The target is a DUF1659 domain-containing protein from Peptoniphilus, or possibly one domain of it.

Target sequence: MDELKKSLRIVYNGGTDGHGKMLTKSQTYSGLIPEATDENLKSAANALAGLCANKMIYAEVSTVQRLK

Starting minibinder, 89 residues: HNEVEFAFFNKKKLKEVMKDVKKLKKKIEKNPSDKSSEDLEFILKIIKSELRRIFSELSKEFLNTDDPKEREDLKKNLRELAKIIKDFQ

Folding the sequences together gives this model.
């Protein structure tokens, strides 16, 4: 059975390593309905990022279809 | 480790988050039967879960902090966050 779900991934600044190279950290929220709009997902990303001490760099929306 | 770290409580940032939450709730109220409202309700549940997780993390920090000044600051932050979580409903 084919299932279609969306995931919201928020990528944050993770600091720098000992050589000044930027590190990243991310959090993924999966199981979103496929009808989730980009506008609503962007609003959610902004709200969730506001709770994190790390600065958001970008948010991604991915669509996953499981093939059976 | 790639876990998101929530290191501190910032009243300004939380105020902005709560403004965004209010906007999302208004969209739901305008279109309660719309399928996009189901999406917004799910997102609000995720935000509420994150607020509770932050409260839990600050509570652990409070229990592990020995400095009286830091404990009082954490206590103030925990009280404010509890009010926000209560109002989130």
């Amino acid at each position: 059975m084919d299932e279609l779900k969306k995931s919201l991934r928020i990528v944050y600044n993770g600091g720098t390593d000992g050589h000044g190279k930027m590190l990243t950290k991310s959090q993924t929220y999966s199981g979103l309905i496929p009808e989730a709009t980009d506008e609503n997902l962007k609003s959610a990303a902004n709200a969730l990022a506001g709770l994190c001490a790390n600065k958001m760099i970008y948010a991604e929306v991915s669509t996953v279809q499981r093939l059976k | 480790h790639n876990e998101v770290e929530f290191a501190f409580f910032n009243k300004k940032k939380l105020k902005e988050v709560m403004k965004d939450v209010k906007k999302l709730k208004k969209k739901i109220e305008k279109n309660p039967s719309d399928k996009s409202s189901e999406d917004l309700e799910f997102i609000l549940k995720i935000i509420k879960s994150e607020l509770r997780r932050i409260f839990s993390e600050l509570s652990k920090e409070f229990l592990n902090t020995d400095d009286p000044k830091e404990r009082e600051d954490l206590k103030k932050n925990l009280r404010e966050l509890a009010k926000i979580i209560k109002d989130f409903q």

The site centres on a target helix running through A44, A47, L48 and L51, with neighbouring strands and loops. Two binder helices lie against it, joined by the binder's N-terminal loop. All structures and binding effects described here are computed rather than measured.

## Round 1: K13L, L40I, E50S

Q: Binder K13 grazes target G50, C52 and A53, L40 touches target N40, and E50 meets target Y29 and L48. What do K13L, L40I and E50S do together?

A: They give a predicted loss, so the start remains the running best. No reliable pose emerges. Serine may be too short to cover Y29 and L48, but its effect is not isolated.

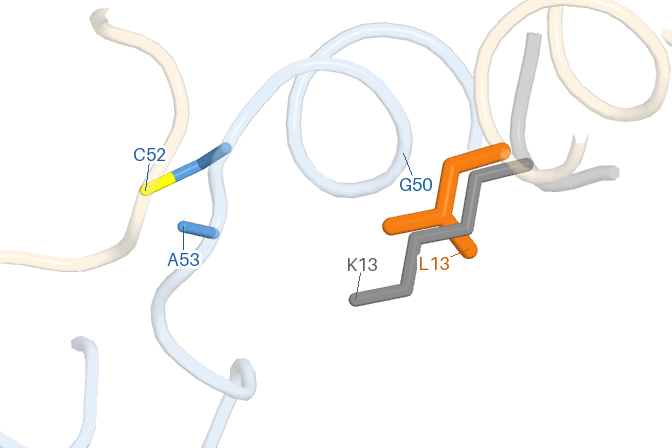
K13L overlaid on the earlier pose, with the old side chain gray, the new one orange, and target G50, C52 and A53 blue. Only one of the repeated predictions is pictured each time, with dashes for its possible hydrogen bonds; the description keeps to bonds found in a majority of the models.

## Round 2: E5L, K35Y, L40Q, I46M

Q: Binder E5 forms a salt bridge with target K25, while K35, L40 and I46 touch target E35, N40 and the Y29/L48 pair, respectively. How do E5L, K35Y, L40Q and I46M fare?

A: They underperform in silico and are dropped. Losing the salt bridge may contribute, though the pose is too uncertain to tell.

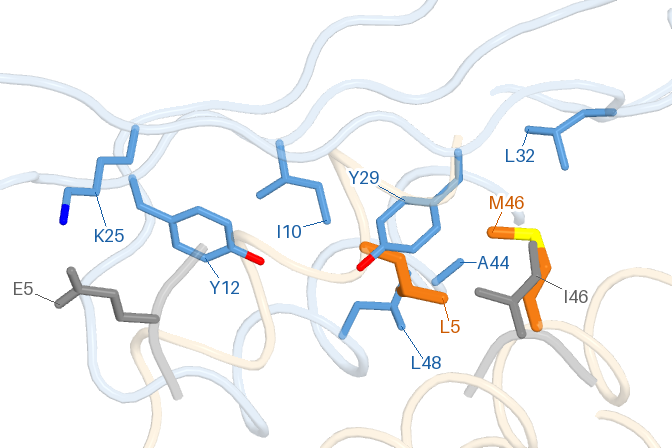
I46M and E5L overlaid on the earlier pose, near target K25, Y29 and L48.

## Round 3: K35E, L51G

Q: In the second helix, binder K35 touches target E35, and binder L51 meets the target's own L51. What follows from K35E and L51G?

A: The pair comes out behind in the prediction and is discarded. With no dependable pose, charge repulsion and a helix loosened by glycine are only possibilities.

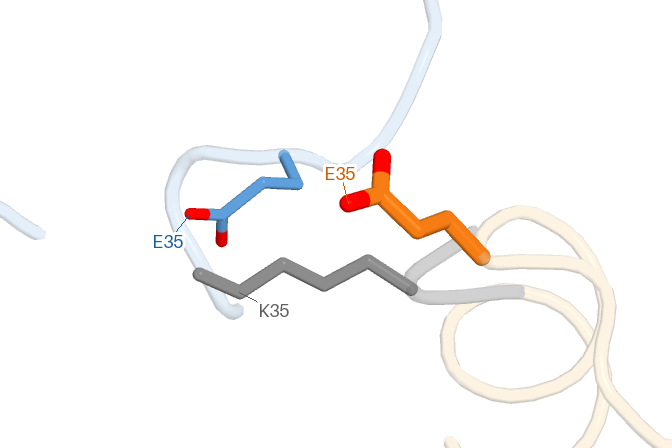
K35E beside target E35.

## Round 4: I43V

Q: Binder I43, in the second helix, rests on target A44. What does I43V do?

A: It is predicted to be deleterious, so I43 stays. The variant cannot be placed reliably; valine, one carbon smaller, may underfill the space over A44.

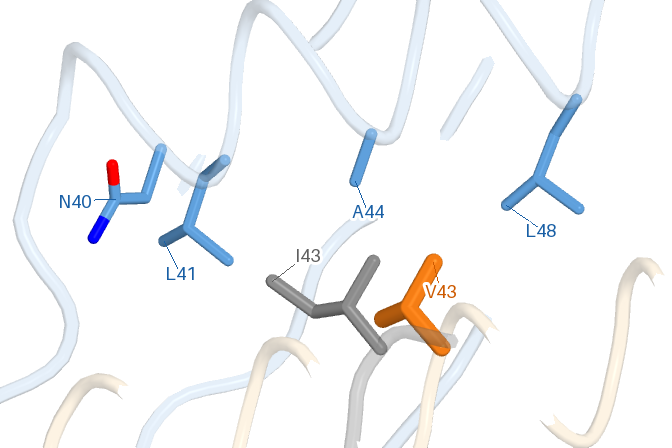
I43V near target N40, L41, A44 and L48.

## Round 5: K35Y

Q: Binder K35 lies against target E35. How does K35Y fare alone?

A: The result is a predicted loss, leaving the start as the running best. The pose is uncertain, but lysine's positive charge plausibly suits this acidic neighbour better than a ring does.

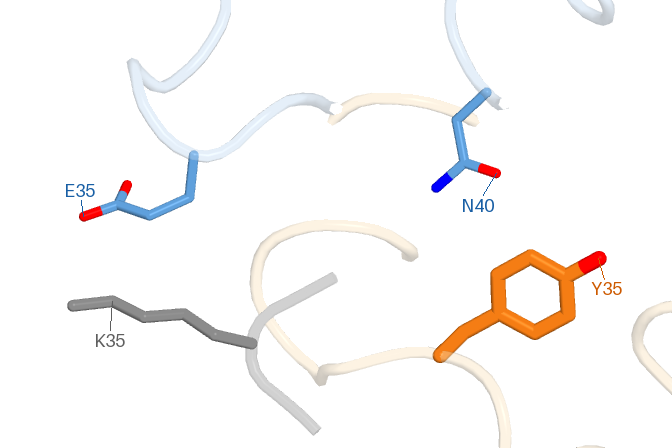
K35Y overlaid on the earlier pose, near target E35 and N40.

## Round 6: H1S, E5N, I43L

Q: Binder H1 has no steady partner, E5 pairs with target K25, and I43 touches target A44. What about H1S, E5N and I43L?

A: They bring a predicted gain and enter the running best. N5 trades the salt bridge for packing and a backbone hydrogen bond with target A53, while L43 reaches target L32 as well as A44. Leucine's shape may fit better, though no single replacement can take the credit.

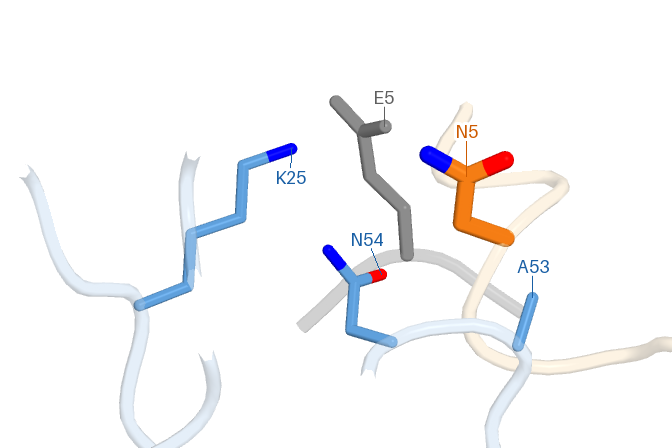
E5N near target K25, A53 and N54.

## Round 7: I54M

Q: Binder I54, in the second helix, leans on target L51. What is the effect of I54M?

A: It is predicted to be neutral and is not kept. M54 only brushes that leucine; contacts gained and lost elsewhere may balance out.

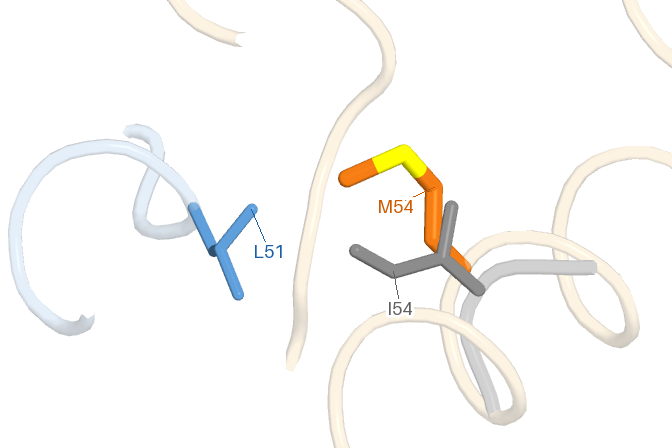
I54M beside target L51.

## Round 8: F42Q

Q: Binder F42, in the second helix, sits against L32 in a target loop. How does F42Q compare?

A: It yields a large predicted gain and is carried forward. Q42 still touches L32 and adds hydrogen bonds to the backbone of target G31 and I33. Binder D39 also gains hydrogen bonds to target T37 and N40. Glutamine's amide probably satisfies exposed backbone groups that a phenyl ring cannot.

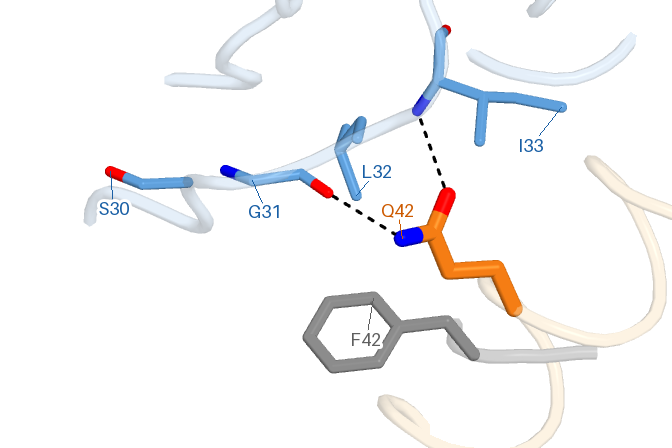
F42Q with target G31, L32 and I33.

## Round 9: L24M, L40I

Q: Binder L24, in the first helix, skims target S43, and L40 touches target N40. What comes of L24M and L40I?

A: The pair outperforms the running best in silico and is adopted. M24 settles against target S43 and A44, while I40 keeps the N40 contact. Methionine's longer reach is a plausible explanation, untested alone.

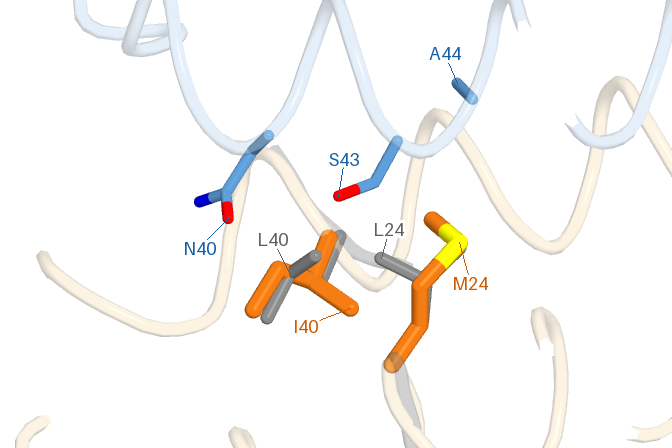
L24M and L40I near target N40, S43 and A44.

## Round 10: E3N, F9P, K13G, D20E

Q: In the binder's loop, E3 grazes target K25 and F9 lacks a steady partner. In its first helix, K13 hydrogen-bonds to the backbone of target C52, and D20 skims target N46 and A47. What do E3N, F9P, K13G and D20E do?

A: The variant comes out ahead in the prediction and becomes the running best. P9 meets target L51, E20 lies against N46 and A47, and binder F6 gains target Y12 and K25. N3 has no steady contact, and G13 only brushes target G50. A better-seated loop and glutamate's reach may outweigh the lost hydrogen bond.

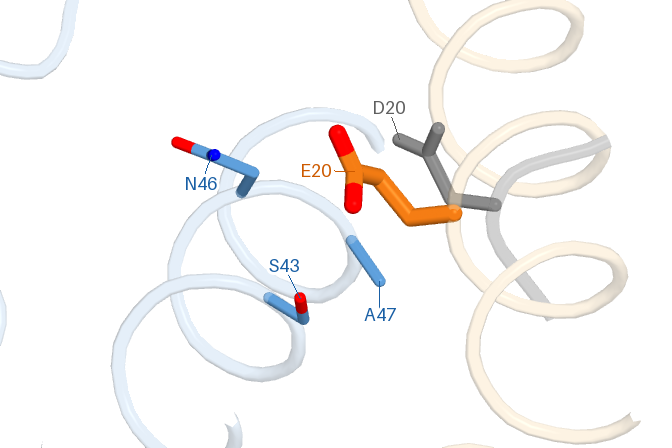
D20E near target S43, N46 and A47.

## Round 11: D39P, D66T

Q: Binder D39 touches target I33 and A36 and hydrogen-bonds to T37 and N40; binder D66 has no steady contact. How do D39P and D66T fare?

A: They come out level in the prediction and are left behind. P39 touches target I33, E35 and A36, while T66 stays unengaged. New contacts, including a hydrogen bond from binder E20 to target S43, may offset the bonds lost.

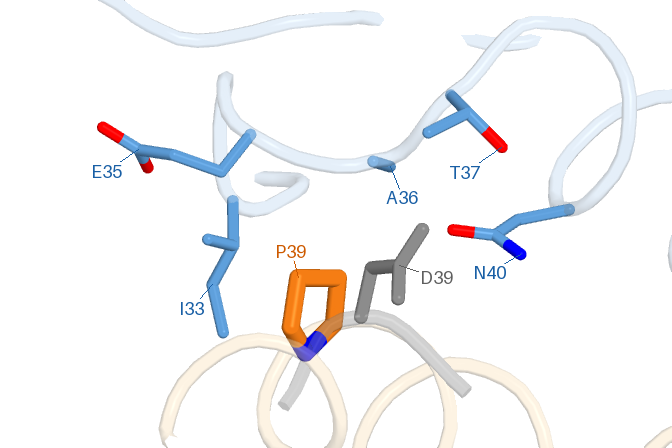
D39P among target I33, E35, A36, T37 and N40.

## Round 12: V4L

Q: V4, in the binder's loop, makes no lasting target contact. What does V4L do?

A: The prediction is essentially unchanged, so V4 stays. Leucine finds no partner either, which likely explains the tie.

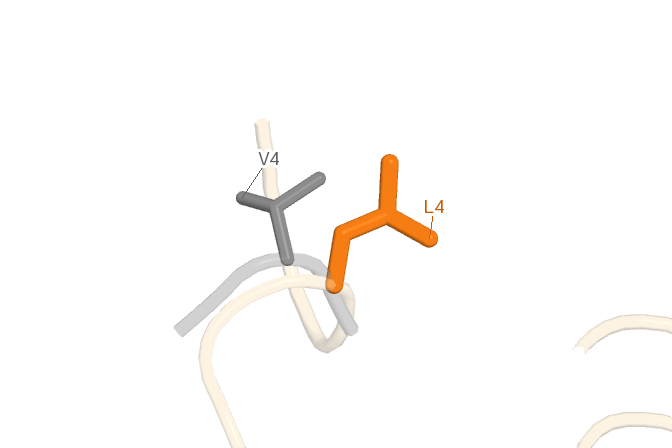
V4L, with no target residue close enough to draw.

## Round 13: N10P

Q: N10, in the same binder loop, lightly touches target A53. What happens with N10P?

A: It underperforms in silico and is dropped. P10 sits against A53, but binder A7 loses its packing and backbone hydrogen bond there, and N5 loses its bond to target K25. Proline's rigidity may pull the loop out of register.

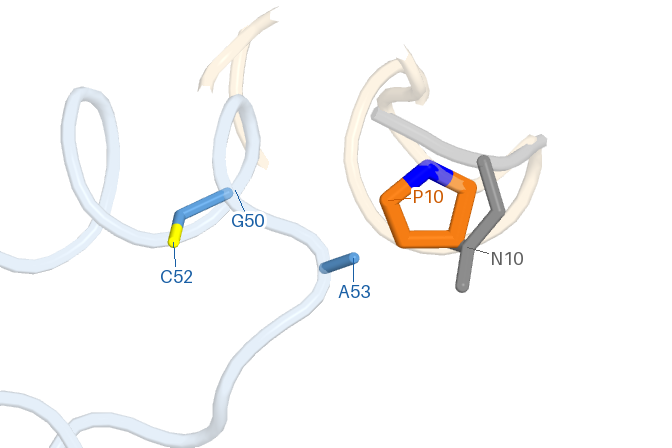
N10P near target G50, C52 and A53.

## Round 14: V4L, V17A, E41I

Q: Binder V17, in the first helix, rests on target G50 and L51, while binder V4 and E41 lack steady contacts. What about V4L, V17A and E41I?

A: The set is predicted to be neutral and is not adopted. A17 keeps both contacts and adds target A47, L4 and I41 stay unengaged, and binder F8 loses its backbone bond to target A53. Either small side chain seems to fit position 17.

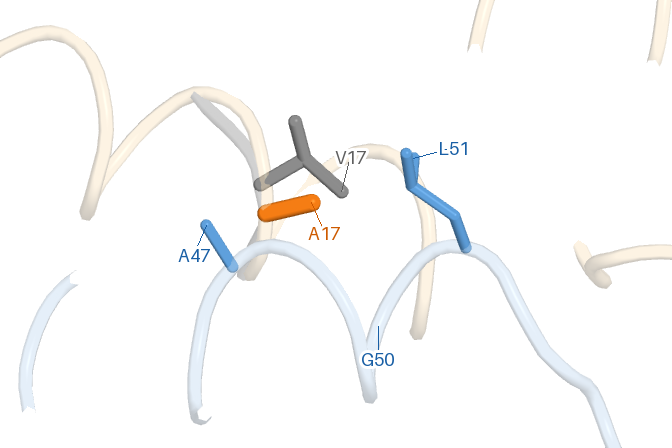
V17A against target A47, G50 and L51.

## Round 15: F8I, E20L, E50Y

Q: Binder F8 shares a backbone hydrogen bond with target A53, E20 touches target N46 and A47, and E50 meets target Y29 and L48. How do F8I, E20L and E50Y compare?

A: They produce a large predicted loss and are discarded. L20 keeps its neighbours, but Y50 loses L48, I8 disengages, and binder N5 and F6 lose contacts too. A disturbed loop, an ill-fitting tyrosine or both could be responsible.

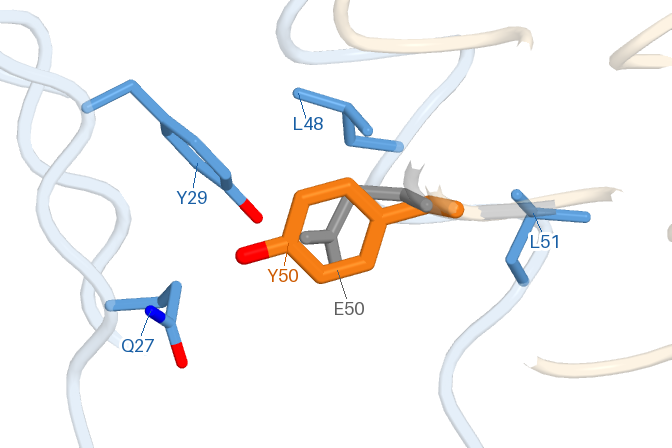
E50Y near target Q27, Y29, L48 and L51.

## Round 16: E20D, E38K

Q: Binder E20 lies on target N46 and A47, and binder E38 on target I33. What follows from E20D and E38K?

A: The pair is predicted to be deleterious, and the running best stands. D20 retains only A47, K38 merely grazes I33, and the binder's loop loses backbone hydrogen bonds. Aspartate's shorter reach may matter, consistent with round 10.

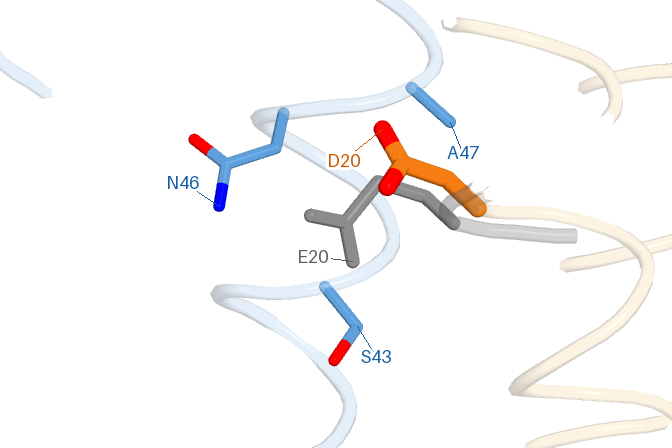
E20D near target S43, N46 and A47.

## Round 17: N5D, F6Y, F8D, E80I

Q: Binder N5 and F8 make backbone hydrogen bonds with target K25 and A53, respectively. F6 touches target Y12, K25 and C52, while E80, in the binder's third helix, has no steady partner. What do N5D, F6Y, F8D and E80I do?

A: They come out behind in the prediction and are not kept. D5 bonds to target A53 and N54, but binder A7 loses its bonds to both. Y6 and D8 only skim the target, and I80 stays unengaged. The loop probably shifts into a poorer fit.

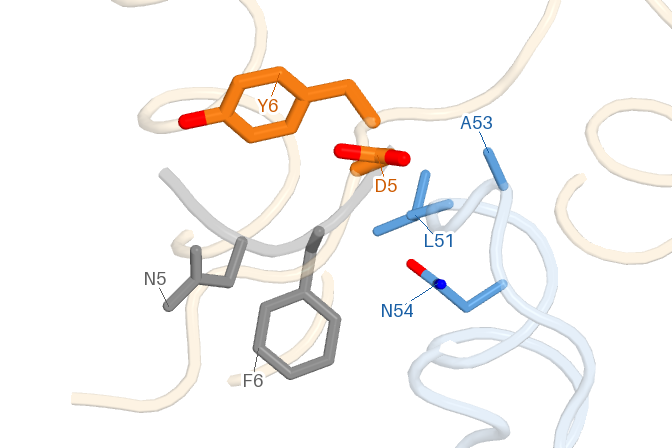
F6Y and N5D near target L51, A53 and N54, with the old binder overlaid on the new pose.

## The resulting design

The best design overall carries the replacements from rounds 6, 8, 9 and 10. It comes out far ahead of the start in the prediction, with a confidently modelled interface.

Final sequence: SNNVNFAFPNKKGLKEVMKEVKKMKKKIEKNPSDKSSEDIEQLLKIIKSELRRIFSELSKEFLNTDDPKEREDLKKNLRELAKIIKDFQ

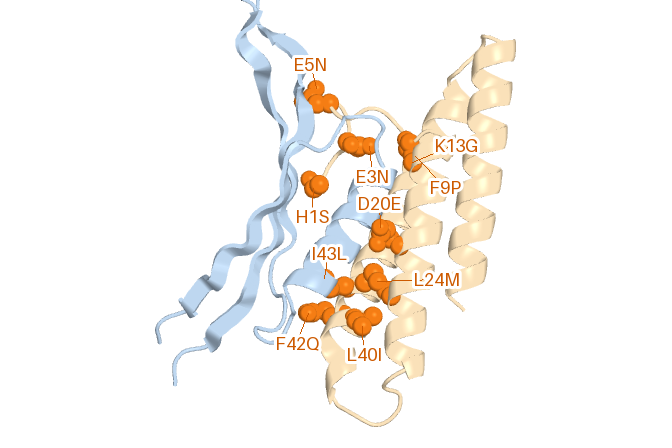
The final complex, with the target pale blue, the binder pale orange and side chains that differ from the start as orange spheres.

## What the target wants

The predictions favor aliphatic side chains at the centre of the interface: binder L43, I46, I47, L51 and I54 cover target Y29, L32, A44, L48 and L51. Beside them, the clearest preference is for glutamine at binder position 42, bonding to the target's loop backbone. On the first helix, they favor a small residue at 17 and apparently the longer E20 and M24, though these were tested only alongside other replacements.

The binder's N-terminal loop does best in the models with F6 and P9 against the target and backbone hydrogen bonds from N5, A7 and F8. The predictions argue against proline at binder position 10, tyrosine at 35 and valine at 43, and, less specifically, against combinations that unseat this loop or replace E50.